Client: My target is a glyoxalase/bleomycin resistance protein/dioxygenase superfamily protein from Actinomycetota: MRVLGLDHIVLVSADPERLITWYREVLGLEPLRLEEWRRSEVPFASLRVSADTIIDVQRGERSGVNVDHVALVVDTDLDALAAEHGVPGPRDLFGARGIGRGIVLRDPDGTGVELRTYGARAR

The starting nanobody is: QLQLVESGGGLVQAGGSMRLSCAASRNFNYFLEGWHRQAPGKQRELVAKIIIEGTYYADSVKGRFTISRDNTKNTVYLQMNSLKVEDTAVYYCAAVDLAIPVYYWGQGTQVTVSS

In silico complex, binder last:
């Protein structure tokens, strides 16, 4: 199995508006779905890092778990990997390149690690 | 097809309690997030939600409302205590498709708190 790249991270924020504004103004990142989120049409907004990478911002109370999970693009058989690790098999999941298939592992500290592939290979 | 069935609303006196329930018809590729509400003349607002490692509550309901989930029944609950007149609203259950993350809403249940 090779890791091909970082797809996204999910940050937990008590004030997503403030956080998104900082990334836009300081780092020049383009918000995605911000107006939809403000209108309660979608559960979170995102920040575009690159064609292949975004940052998701979930509204939540900050605690010891302020990164909900990290998502990585891999070149592997996700069904086989899920069986090996005793986790649920692949599901359709939102990501930086749209809908992908992914499984979730936990690292030794309990952080979620989403491993994903994009279907159809439309390159 | 996802169906969300809300129940438990109605009329209650200020200071009283009420529990809302939202059951989903299936568990395929969606997540029962929690509850939003819309008071007359106001925008819909997030009241309480469950995330993987915790919860969120609006400041106006902290300490009075409790969200919980029963995954065996595919149901999310909102326990509302010490109700105030300003809690009067239509309460909506929300689910999220994990692949195309937009909200799917229940039909809403009216909660009316009388003084």

Where does it sit?

Consultant: Its CDR3 lies against target Ser40 to Phe44 and Asp92 to Phe94. CDR2 meets target Val12, Gln58 to Gly60, Val65 and Asp68, while CDR1 reaches Asp92. All structures and outcomes here are computed predictions, not measurements. Numbering is sequential along each chain, without an antibody scheme, and each step is compared with the best design so far, the template.

Client: What does Tyr56 to Lys do in CDR2?

Consultant: Computed binding goes down. The tyrosine rests on target Arg59 and Gly60, whereas the variant has no reliable placement. Replacing a ring with a positive charge beside arginine is probably unfavorable.

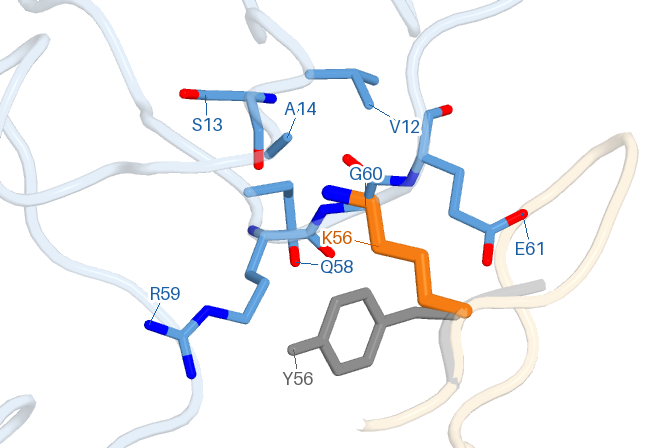
Tyr56 to Lys, overlaid on the template's pose near target Arg59 and Gly60, with the old side chain gray, the new orange and target residues blue. These views use one predicted model apiece and draw its polar contacts as dashes; the text counts only contacts that most of the models share.

Client: And Ile52 to Phe, in the same loop?

Consultant: It ranks higher and becomes the template. Isoleucine touches target Asp68; phenylalanine also reaches Val104 and Arg106, and the backbones of binder residues 52 and 53 now hydrogen-bond to Asp68. The broader ring seems to cover this surface better.

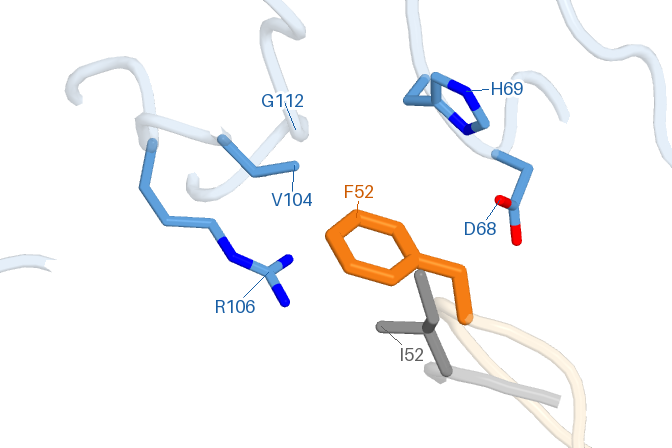
Ile52 to Phe beside target Asp68, Val104 and Arg106.

Client: How about Lys49 to Ser in CDR2?

Consultant: The calculation disfavors it. Lysine lies along target Arg59, hydrogen-bonding to its backbone and to Gln58. Serine is probably too short to reach, though the variant's position is uncertain.

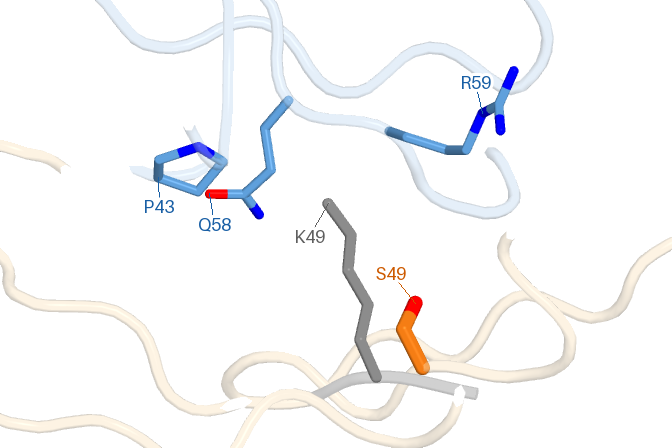
Lys49 to Ser near target Gln58 and Arg59.

Client: What about Asn29 to Lys and Tyr30 to Pro in CDR1, with Tyr57 to Ile in CDR2?

Consultant: This scores below the template, without a dependable pose. Asn29 hydrogen-bonds to the backbone of target Asp92, while the tyrosines only graze Arg91 and Glu61. This step cannot separate the three effects.

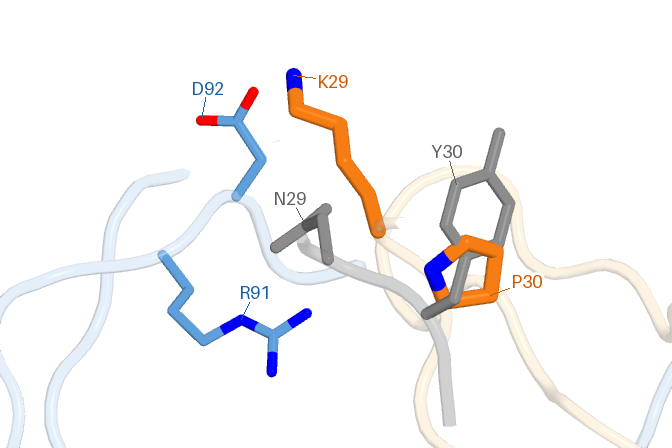
Asn29 to Lys and Tyr30 to Pro near target Arg91 and Asp92.

Client: And Ile100 to Trp in CDR3?

Consultant: It is predicted to be tolerated, ranking about level, so the template stays. Isoleucine touches target Ile99, while tryptophan finds no lasting partner. A new hydrogen bond from the binder's Pro101 backbone to target Arg33 may compensate.

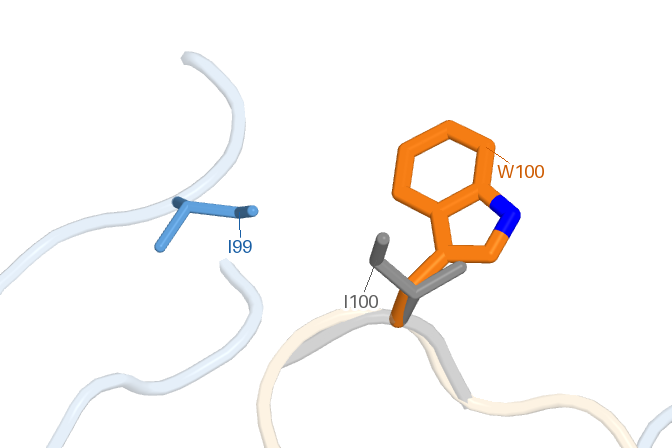
Ile100 to Trp near target Ile99.

Client: Next door, what does Pro101 to His do?

Consultant: It ranks lower. Proline nestles against target Pro43, Phe44 and Phe94, and the variant cannot be placed with confidence. A larger, polar ring probably fits this hydrophobic patch poorly.

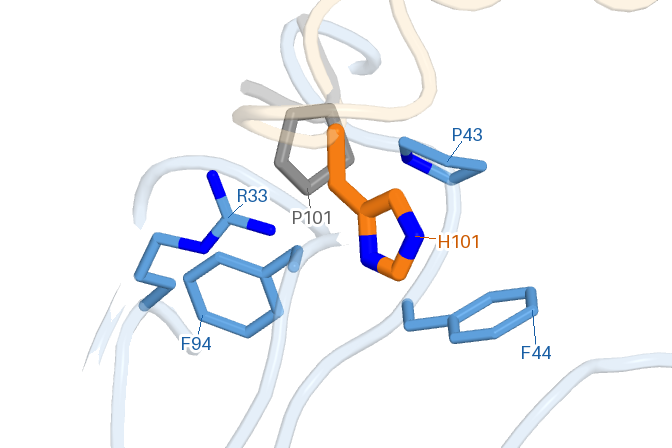
Pro101 to His beside target Pro43, Phe44 and Phe94.

Client: What about Asn29 to Lys alone?

Consultant: Computed binding drops. The bond to target Asp92 disappears, and lysine merely brushes Arg91, whose like charge may repel it. CDR2 also loses its Val12 contact and hydrogen bonds to Gln58 and Asp68. This mutation could therefore contribute to the earlier triple's decline.

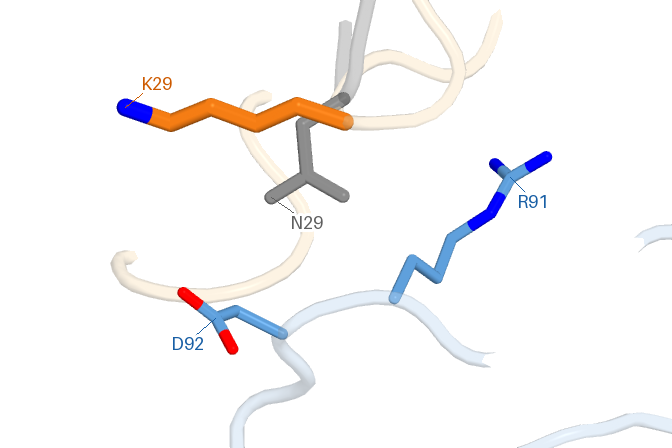
Asn29 to Lys near target Arg91 and Asp92.

Client: And Glu53 to Gly and Tyr56 to Asn in CDR2, with Leu98 to Asp in CDR3?

Consultant: That ranks far lower, with no trustworthy pose. It removes Glu53's salt bridge to target Arg106, Tyr56's ring against Arg59, and Leu98's hydrophobic contact with Leu93. A charge beside Leu93 may be costly, but no single mutation can be blamed.

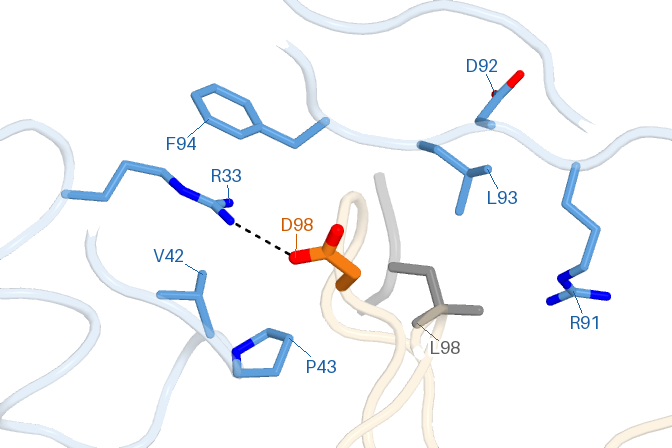
Leu98 to Asp beside target Leu93 and Phe94.

Client: Suppose each loop changes: Tyr30 to Ile, Phe52 to Arg and Tyr103 to Phe?

Consultant: Computed binding is about unchanged, and the template stays. Residue 30 gives up only a faint contact. Arg52 forms a salt bridge with target Asp68 but sits near positive Arg106, and binder Lys49 loses contacts, so gains and losses may cancel. Phe103 still covers target Ser40 to Pro43, without the backbone bond to Glu41.

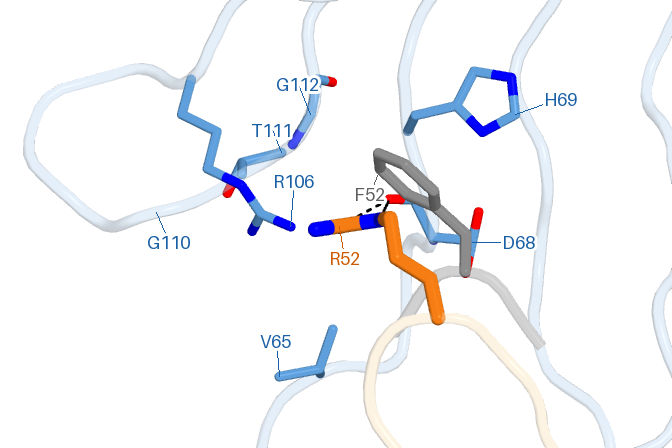
Phe52 to Arg near target Asp68 and Arg106.

Client: What of Tyr30 to Pro, Ile51 to Thr and Tyr103 to Phe?

Consultant: The combination is disfavored, and its placement is unclear. Since Phe103 also appears in the tolerated set, suspicion falls on proline constraining CDR1 or threonine weakening CDR2's hydrophobic contact with target Val12.

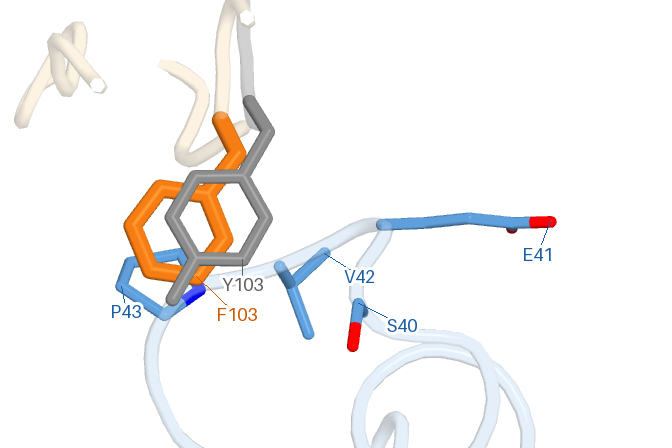
Tyr103 to Phe beside target Ser40 to Pro43.

Client: And Glu33 to Trp in CDR1?

Consultant: It is predicted to be severely damaging. Glutamate only skims target Pro43, so lost contacts hardly explain it. There may be no room for tryptophan, but no reliable pose confirms that.

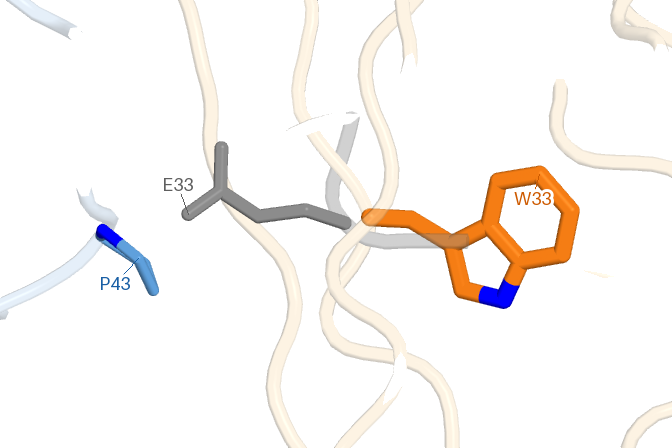
Glu33 to Trp, overlaid on the template's pose near target Pro43.

Client: What about Phe28 to Arg in CDR1, with Pro101 to Ala and Val102 to Arg in CDR3?

Consultant: Computed binding goes up, and all three enter the template. Both arginines replace marginal contacts: Arg28 hydrogen-bonds to the backbone of target Gly89, and Arg102 forms a salt bridge with Glu41, despite nearby target Arg91 and Arg33. Ala101 keeps proline's contacts with Phe44 and Phe94, and its backbone bonds to Arg33. Binder Arg44 and Ala99 gain backbone bonds, while Asn29 lets go of target Asp92. The credit belongs to the set.

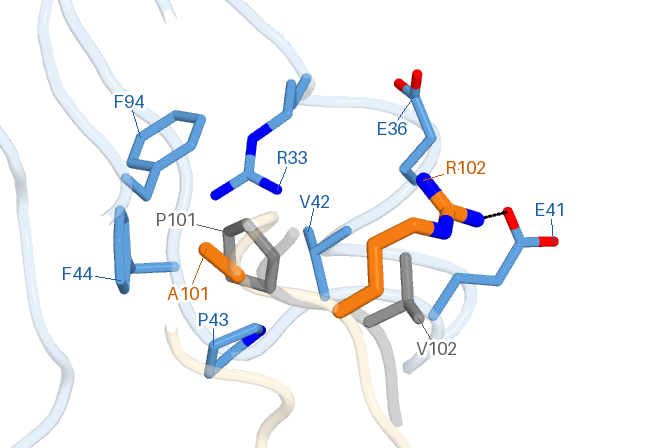
Pro101 to Ala and Val102 to Arg near target Arg33, Glu41, Phe44 and Phe94.

Client: Then Arg102 to Asn?

Consultant: It scores below the new template. Asparagine hardly reaches the target, and both the salt bridge and binder Tyr103's backbone bond to target Glu41 vanish. This suggests that arginine's length and charge matter.

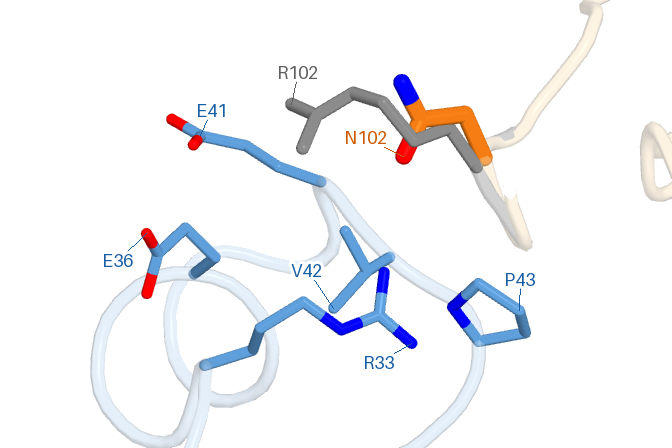
Arg102 to Asn near target Glu41 and Val42.

Client: How do Glu33 to Val, Phe52 to Lys and Leu98 to Phe fare?

Consultant: Together they rank lower. Val33 has no steady partner, and Phe98 keeps leucine's contacts while adding target Arg91. Lys52 puts a positive charge where the ring meets target Arg106. Repulsion is plausible, without the Asp68 salt bridge that arginine makes there, but the cause is not isolated.

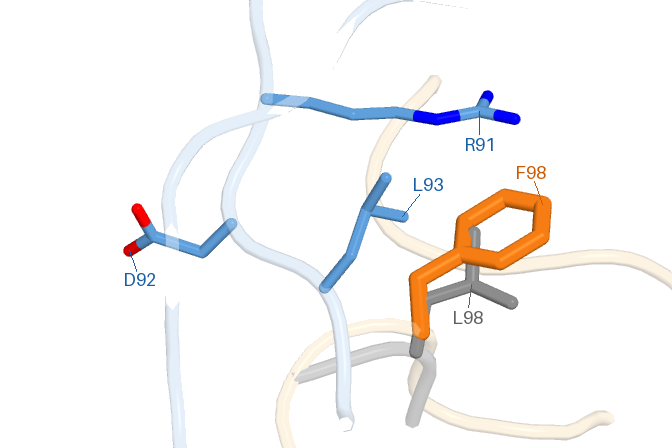
Leu98 to Phe beside target Arg91 and Leu93.

Client: And Arg28 to Tyr, Thr55 to Glu in CDR2, and Ala101 to Ile?

Consultant: Computed binding falls sharply. Tyr28 loses the bond to target Gly89, and Glu55 loses threonine's light touch on Glu61. Ile101 meets the hydrophobic patch but drops the Arg33 bond, and binder Arg44 and Ala99 lose their backbone bonds. Crowding is one possible cause.

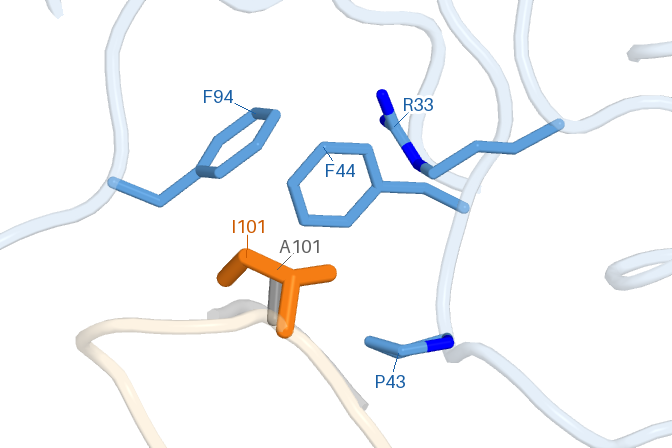
Ala101 to Ile beside target Pro43, Phe44 and Phe94.

Client: What does Ala101 to Leu do alone?

Consultant: It scores far below the template. Leucine keeps alanine's contacts and adds target Pro43, although binder framework residue Arg44 loses its bond to Ser40. The contacts scarcely explain so large a drop; extra bulk may shift how the nanobody sits.

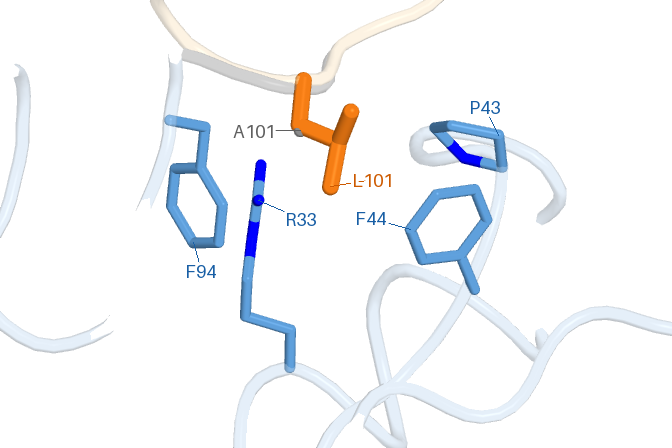
Ala101 to Leu beside target Pro43, Phe44 and Phe94.

Client: And Glu53 to Gly alone?

Consultant: The calculation favors it, and it joins the template. Glutamate touches target Val65 and pairs with Arg106, while glycine only brushes Ser63 and Val65, so contacts do not explain the gain. Glycine may let the loop relax. The earlier triple containing it probably suffers from its other mutations, though the template differs.

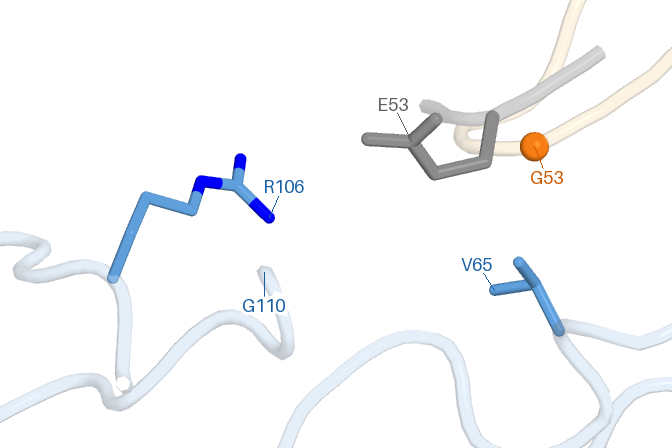
Glu53 to Gly near target Val65 and Arg106.

Client: What about Asn29 to Tyr, Ala99 to Lys and Ala101 to Trp?

Consultant: That is strongly disfavored, with no credible placement. Asn29 is peripheral in this template, but Ala99 sits against target Asp92 and Ile99, and Ala101 against Phe44 and Phe94. Enlarging both alanines plausibly crowds CDR3.

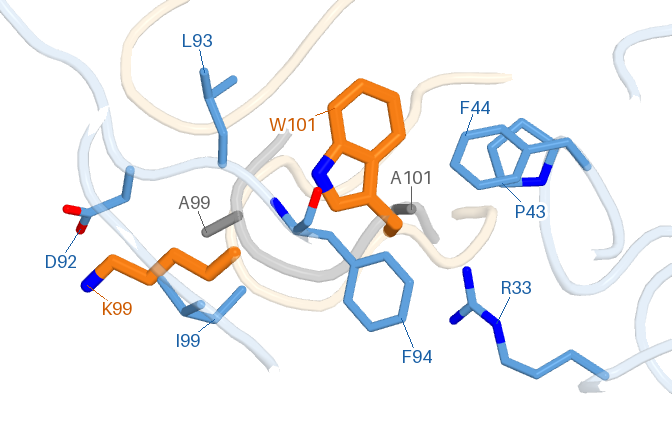
Ala101 to Trp and Ala99 to Lys near target Phe44, Asp92, Phe94 and Ile99.

Client: Which design is best overall?

Consultant: The one carrying Phe28 to Arg, Ile52 to Phe, Glu53 to Gly, Pro101 to Ala and Val102 to Arg. It ranks far above the start, with a moderately confident predicted interface: QLQLVESGGGLVQAGGSMRLSCAASRNRNYFLEGWHRQAPGKQRELVAKIIFGGTYYADSVKGRFTISRDNTKNTVYLQMNSLKVEDTAVYYCAAVDLAIARYYWGQGTQVTVSS

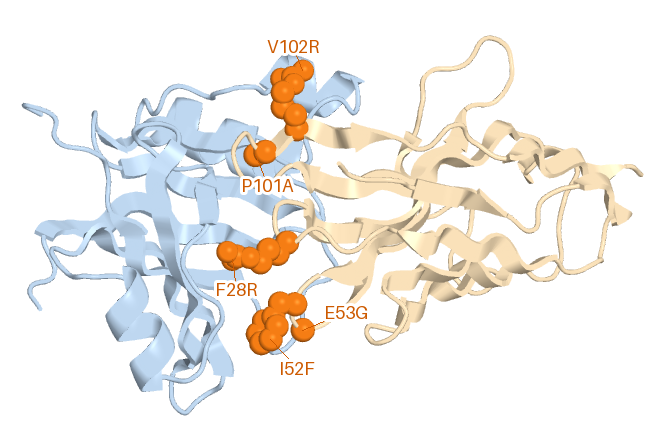
The final complex, with the target pale blue, the binder pale orange and side chains that differ from the start as orange spheres.

Client: So what does this target want from a binder?

Consultant: In CDR3, the predictions favor a small residue at 101 against target Phe44 and Phe94, and arginine at 102 for Glu41. The best design also keeps hydrophobic Leu98 and small Ala99, both bonded to the target's Phe94 backbone, and an aromatic ring at 103. In CDR2, they favor long Lys49 and aromatic Tyr56 against target Arg59, phenylalanine at 52 against Arg106, and glycine at 53. Binder Arg28 is supported only in combination. Avoid bulk at binder position 101, tryptophan at 33, lysine at 29 or 56, and short replacements at 49 or 102.